Student: The target is a thioredoxin family protein from Bacillota, with this sequence: MKEITYFYLKGCPYCRKADVLIERLIGENPHFADIPITKIEESENPEIAESYDYYYVPCLWIGQEKLHEGAPTKEQMRKALERALEE

The starting minibinder is: QSLKELAERLFEAQQNGTFTEEMMREAEEMMEEMRRLAESGKISEEDRRKFEEQLELVQEYKAKAAADPLFEEVLANLFQLQRLILKILRKL

Predicted complex (target, then binder):
């Protein structure tokens, strides 16, 4: 499985929605719980965040492959987690 | 007060949960000033398009929230817009 890098901001409403959706998806499929997710607060880590090309948080990556950017849906979060389980 | 300073102040208030109805009126001023900047040719075409797309979402949710200007979706999309504006202004 692959590691997800997850950029967020303090106070971001759509980041809170993504957190809730991911938690629900883990409850539905325990294999998602094995995925390493590194959460990076963008304003506390500006040099790291600036090395990635995105406009909106929440923003999810595997290496340099962007999985998601912006307002999340459950299906979008599921696809990101499924992508991390692939080879 | 500069556009960047206004945008920063309003963004901090939303991050800290201190955003008020008066600040919504200031956010409309911010949006109008940013619209003028986007039309001036000083920002990239991609940034202009992203700004215009997100601005439209904010306005759509404001129209739907006729009874409450601080409605949840308005604030969520305003957060996205405020972050985008600051990202664009940092490049200038």
């Amino acid at each position: 499985m692959k590691e997800i890098t997850y950029f967020y901001l303090k106070g971001c409403p759509y980041c809170r929605k993504a957190d809730v959706l991911i938690e629900r998806l883990i409850g539905e499929n325990p294999h998602f719980a094995d995925i390493p997710i590194t959460k990076i607060e963008e304003s506390e880590n500006p040099e790291i965040a600036e090395s990635y090309d995105y406009y909106y948080v929440p923003c999810l990556w595997i290496g340099q492959e962007k999985l998601h950017e912006g307002a999340p849906t459950k299906e979008q979060m599921r696809k990101a987690l499924e992508r991390a389980l692939e080879e | 007060q500069s556009l960047k300073e206004l945008a920063e102040r309003l963004f901090e208030a939303q991050q800290n949960g201190t955003f008020t109805e008066e600040m919504m009126r200031e956010a409309e001023e911010m949006m109008e000033e940013m619209r003028r900047l986007a039309e001036s040719g000083k920002i990239s075409e991609e940034d202009r398009r992203k700004f215009e797309e997100q601005l439209e979402l904010v306005q759509e949710y404001k129209a739907k929230a006729a009874a409450d200007p601080l409605f949840e979706e308005v604030l969520a999309n305003l957060f996205q817009l405020q972050r985008l504006i600051l990202k664009i202004l940092r490049k200038l």

Tutor: All structures and binding effects here are computed, not measured, and may be mistaken.

Student: What does L84R do to the binder?

Tutor: It brings a large predicted loss. Leu84, on binder helix 4, lies against the target's Tyr55 and Tyr56. With arginine there is no reliable binding pose, so I can only infer that a long, charged side chain suits these rings poorly. The starting sequence remains the working design.

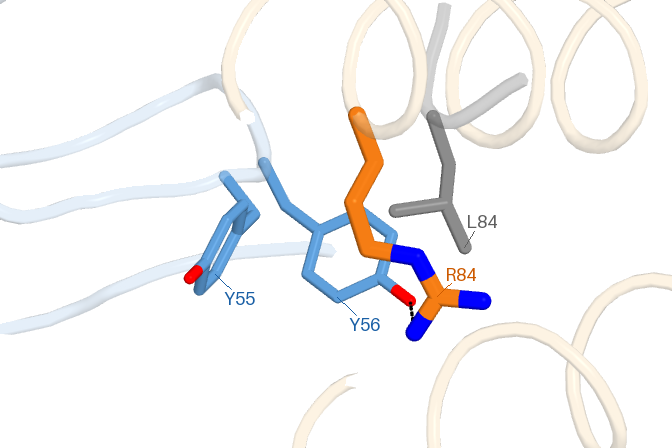
L84R beside the target's Tyr55 and Tyr56, with the old side chain gray, the new one orange and target residues blue. The close-ups each come from a single predicted structure, whose polar contacts are dashed; the text goes by what most predictions agree on, which may be fewer bonds.

Student: And R83Y, one position earlier?

Tutor: The modelled interaction is about as strong as before. Binder Arg83 touches the target's Leu9, forms a salt bridge with its Glu42 and hydrogen-bonds to its Tyr55 backbone. Tyrosine gives up the charge and the backbone bond, but rests against Leu9 and Glu42 and hydrogen-bonds to the latter. The salt bridge therefore seems replaceable. Arg83 stays.

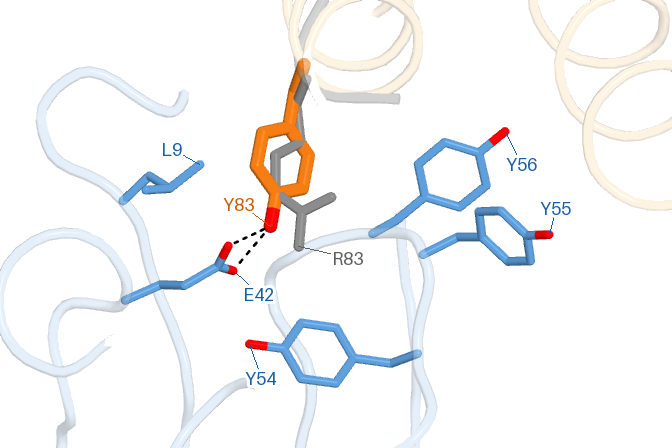
R83Y with the target's Leu9, Glu42, Tyr54, Tyr55 and Tyr56.

Student: What about Q14E, Q15S and R83K together?

Tutor: The modelled interaction gets much weaker, and no dependable pose emerges. On binder helix 1, Gln14 only grazes the target's Pro13, while Gln15 touches its Lys10 and bonds to that residue's backbone. Serine may be too short for this, and lysine offers fewer hydrogen-bond donors than Arg83. The three effects cannot be separated, and all three edits are dropped.

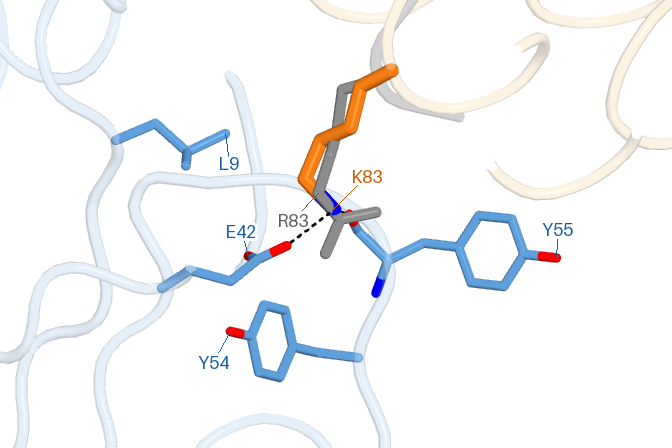
R83K with the target's Leu9, Glu42, Tyr54 and Tyr55.

Student: How does K50H fare, on helix 3?

Tutor: It gives a predicted gain. Binder Lys50 lies against the target's Tyr55 and bonds to its Tyr56 through the binder backbone. Histidine contacts both tyrosines and hydrogen-bonds to Tyr56 with its side chain, so a compact polar ring probably suits this spot. Nearby, binder Arg83 picks up the target's Val57, while binder Gln80 and Leu84 lose their packing against Tyr56. His50 enters the working design.

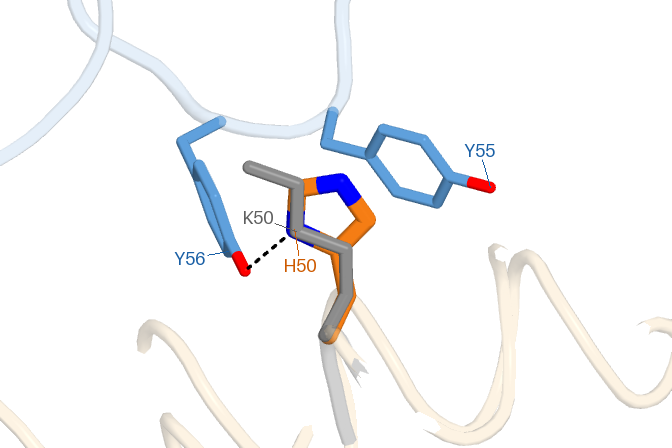
K50H beside the target's Tyr55 and Tyr56.

Student: What comes of combining F79W, L84K and K87E?

Tutor: A large predicted loss, with no trustworthy pose. Binder Phe79 sits against the target's Leu9, Gly11, Cys12 and Pro13, while binder Leu84 and Lys87 touch its Tyr55. This variant enlarges the first, charges the second and reverses the charge of the third. The edit at 84 recalls L84R, but any of them could be responsible. None is kept.

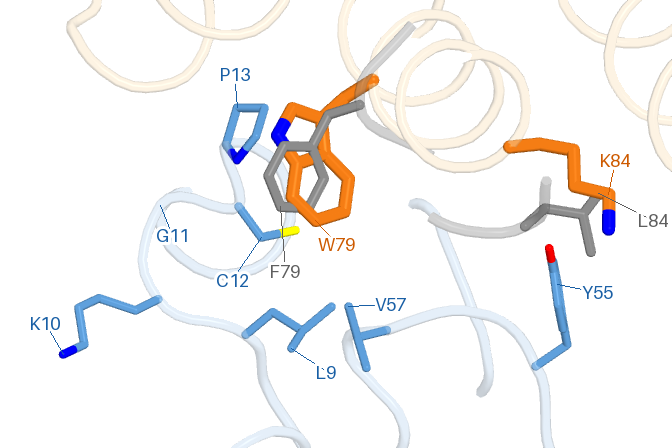
F79W and L84K with the target's Leu9 through Pro13, Tyr55 and Val57.

Student: Does E56R change anything?

Tutor: The prediction is essentially unchanged. At this position on binder helix 3, neither glutamate nor arginine makes lasting contact with the target, which may be why reversing the charge matters so little. The working design keeps Glu56.

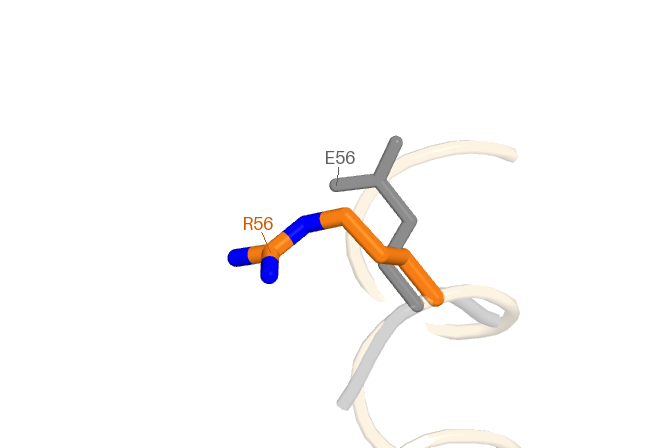
E56R, with no target residue near enough to be drawn.

Student: What happens with F11L, E60K and R90K?

Tutor: The modelled interaction gets stronger. Binder position 11 just brushes the target's Leu9 either way, and position 60 has no stable contact before or after. On helix 4, Arg90 has no consistent partner, but Lys90 forms a salt bridge with the target's Glu50. That charge pair is a plausible explanation, although no variant tests it alone. All three edits are carried forward.

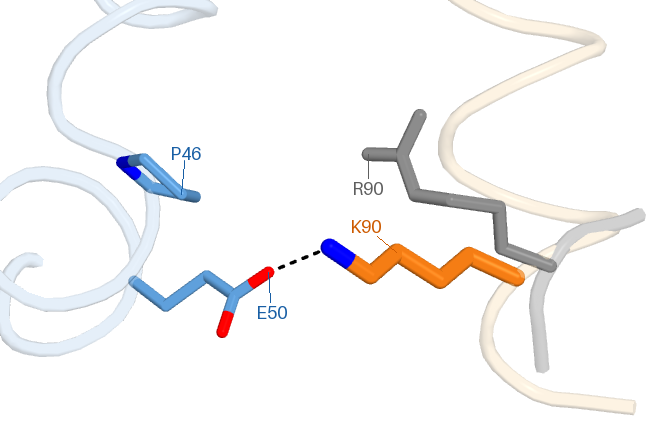
R90K with the target's Pro46 and Glu50.

Student: And the set E53W, N77M and Q80V?

Tutor: There is no clear predicted gain or loss. Binder position 53 stays out of steady contact. Binder Asn77 touches and hydrogen-bonds to the target's Tyr14, which methionine hardly reaches. Binder Val80 lies against the target's Tyr14 and Tyr56 but cannot make the bond that Gln80 makes to its Val57 backbone. Those two hydrogen bonds may be dispensable, or the edits may offset one another. The working design stays as it is.

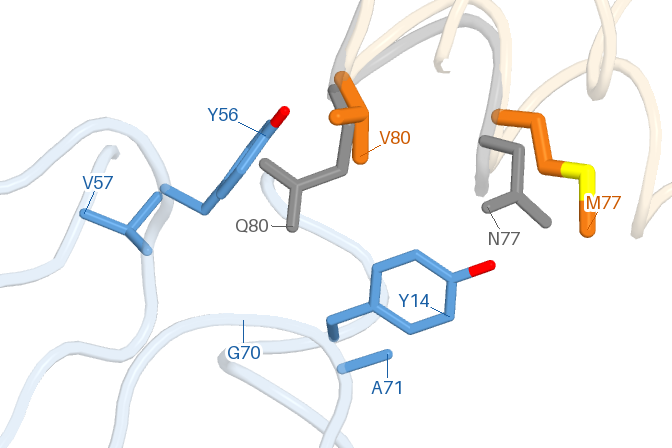
Q80V and N77M with the target's Tyr14, Tyr56, Val57, Gly70 and Ala71.

Student: How does H50W turn out?

Tutor: The predicted loss is large. Binder His50 engages the target's Tyr55 and Tyr56, whereas tryptophan holds no lasting contact and the pose shifts. Binder Glu46 loses its packing on Tyr55, Asp47 its hydrogen bond to that residue, and Gln15 its bond to the target's Lys10 backbone. A new bond from binder Lys91 to Tyr55 does not compensate. The double ring is probably too bulky, and His50 stays.

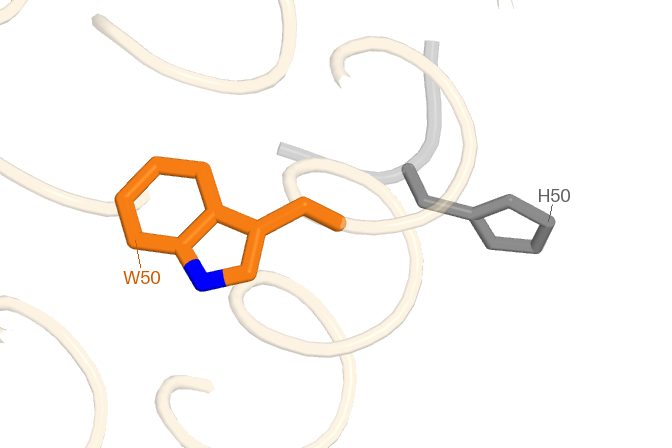
H50W, with the old binder laid onto the new pose and no target residue near enough to be drawn.

Student: What about A76F, on helix 4?

Tutor: It makes the modelled interaction far weaker. Both binder Ala76 and its replacement touch the target's Pro13 and Tyr14, so the contacts alone don't explain this. One possibility is that the helix lies so close here that a methyl group fits and a ring crowds it. Alanine is retained.

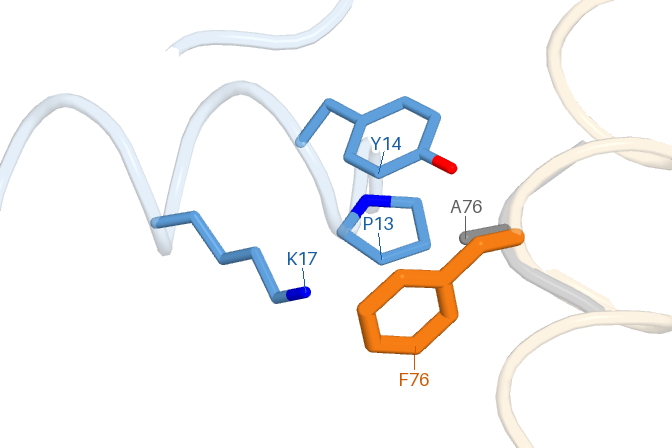
A76F with the target's Pro13, Tyr14 and Lys17.

Student: What does Q54Y do?

Tutor: Predicted binding holds about level. Gln54, on binder helix 3, only skims the target's Tyr56, and tyrosine settles against it. Meanwhile binder Lys87 loses its hydrogen bond to the backbone of the target's own Tyr54. The two effects may cancel, and the edit is not adopted.

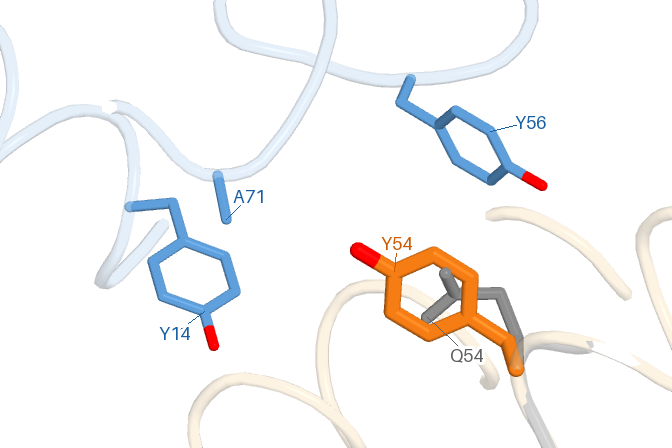
Q54Y with the target's Tyr14, Tyr56 and Ala71.

Student: Suppose D47N, A76Y and K90Q come together?

Tutor: That is a large predicted loss, leaving no reliable pose. Binder Asp47, which touches and hydrogen-bonds to the target's Tyr55, loses its charge. So does binder Lys90, the partner of the target's Glu50. Binder position 76 again receives a ring where alanine meets the target's Pro13 and Tyr14. After A76F that is a reasonable suspect, but the blame cannot be assigned. All three are discarded.

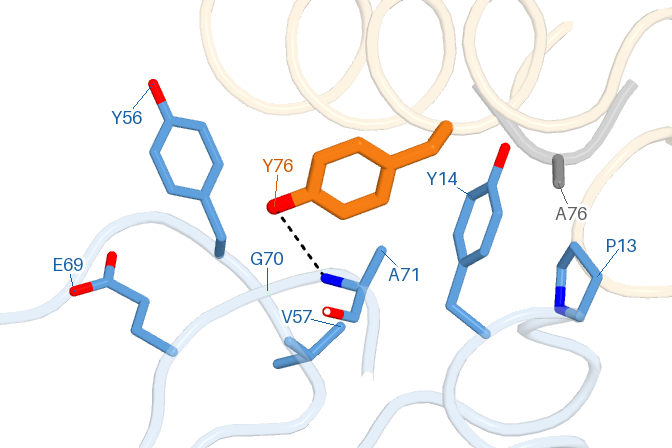
A76Y with target residues including Pro13, Tyr14, Tyr56 and Val57.

Student: And H50F?

Tutor: The modelled interaction gets weaker, though less severely than with tryptophan. Phenylalanine still contacts the target's Tyr55 and Tyr56, and binder Leu84 regains Tyr56. However, the histidine side chain's hydrogen bond to Tyr56 gives way to one from the binder backbone, as with the original lysine. This suggests that histidine's polar nitrogens matter as well as its shape, and it remains in place.

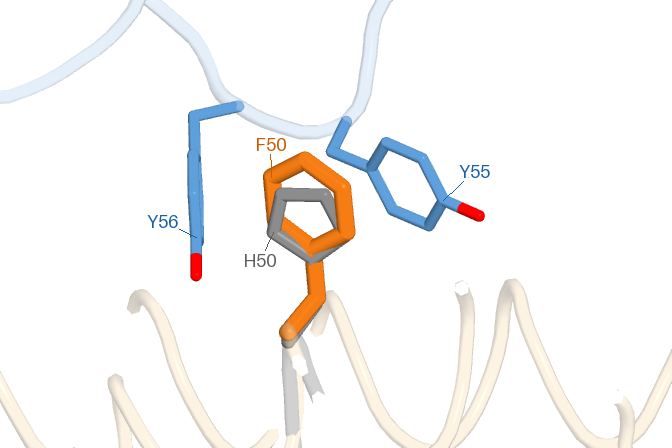
H50F beside the target's Tyr55 and Tyr56.

Student: What does F79W do on its own?

Tutor: It produces a large predicted loss. Tryptophan keeps phenylalanine's contacts with the target's Leu9, Gly11, Cys12 and Pro13, adds Val57 and hydrogen-bonds to the Gly11 backbone. Binder Leu84 also gains the target's Tyr56. But binder Arg83 loses its packing against Tyr56 and Val57, and binder Lys87 its bond to the target's Tyr54 backbone. The bigger ring may gain its contacts by disturbing the rest of helix 4. Phe79 stays.

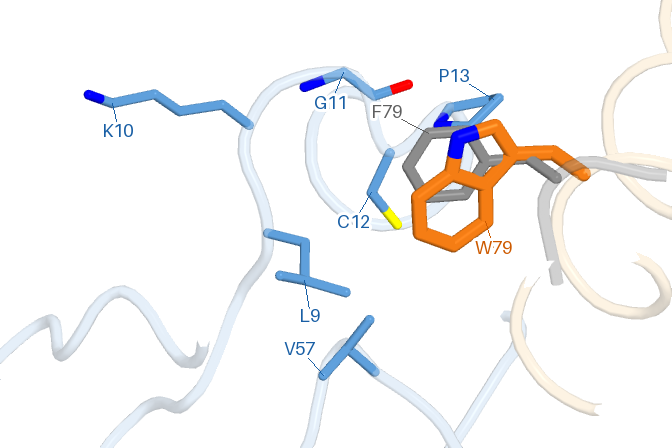
F79W with the target's Leu9 through Pro13 and Val57.

Student: How about H50N, K87N and K91L?

Tutor: The modelled interaction weakens sharply, and no convincing pose is found. All three binder positions border the target's Tyr55, although Lys91 only grazes it. Asparagine lacks the ring that His50 sets against Tyr55 and Tyr56, and may be too short to replace Lys87's bond to the target's Tyr54 backbone. Their individual effects are unknown, and none is carried forward.

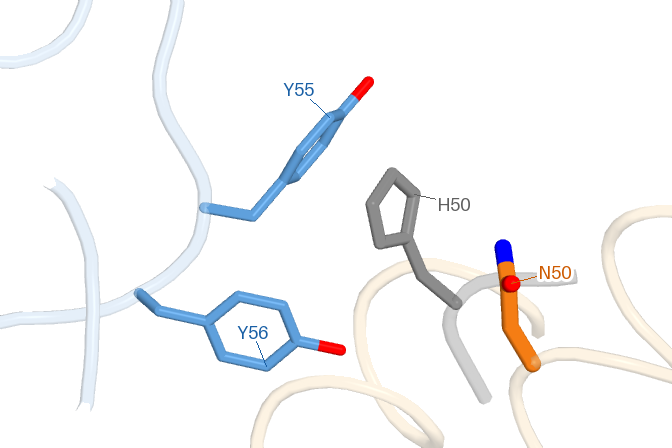
H50N beside the target's Tyr55 and Tyr56.

Student: What is the effect of P69G?

Tutor: A predicted gain. Position 69 lies in a binder loop, and neither residue makes steady contact with the target, so contacts offer no explanation. Glycine allows far more backbone shapes than proline and might let the helices settle better, but that is conjecture. Gly69 joins the working design.

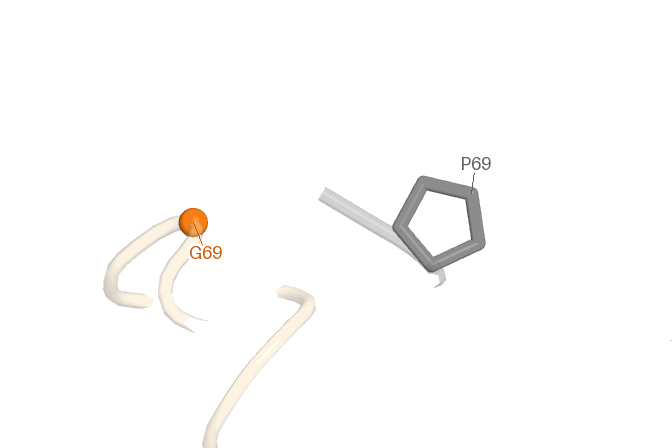
P69G, with the old binder laid onto the new pose and no target residue near enough to be drawn.

Student: Which design is best overall?

Tutor: The one carrying F11L, K50H, E60K, P69G and R90K. It shows a large predicted gain over the start, and its interface is modelled with confidence. Its sequence is: QSLKELAERLLEAQQNGTFTEEMMREAEEMMEEMRRLAESGKISEEDRRHFEEQLELVQKYKAKAAADGLFEEVLANLFQLQRLILKILKKL

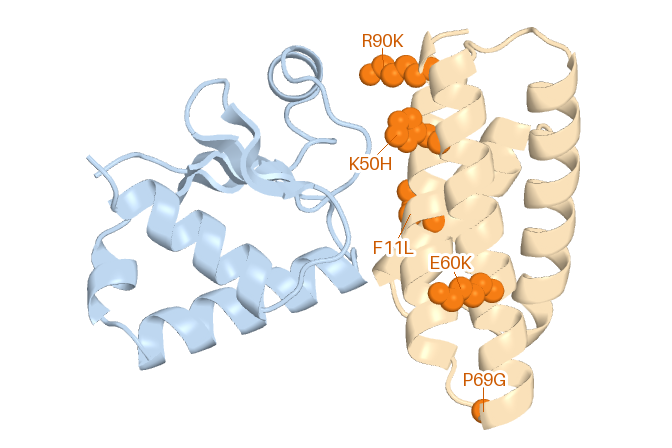
The final complex, with the target pale blue, the binder pale orange and the side chains that differ from the start as orange spheres.

Student: So what does this target want from a binder?

Tutor: The predictions favor a close fit to two patches. At the target's Leu9 to Tyr14 stretch, they favor a small alanine at binder position 76 and phenylalanine at 79, with binder Gln15 bonding to the Lys10 backbone. At the target's Tyr54 to Val57 loop, they favor a compact, hydrogen-bonding histidine at binder position 50 and a nonpolar leucine at 84. Binder Asp47 and Lys87 add hydrogen bonds there, though neither is tested alone.

Binder position 83 spans the target's Leu9 and Glu42, and accepts arginine or tyrosine, both able to pack and donate a hydrogen bond. Binder Lys90 opposite the target's Glu50 belongs to a favorable set of edits, and glycine is preferred over proline at binder position 69. Binder positions 54, 77 and 80 appear more tolerant.

The predictions argue against a ring at binder position 76, tryptophan at 50 or 79, phenylalanine at 50 and arginine at 84. A larger side chain that touches more of the target can still weaken the modelled interaction.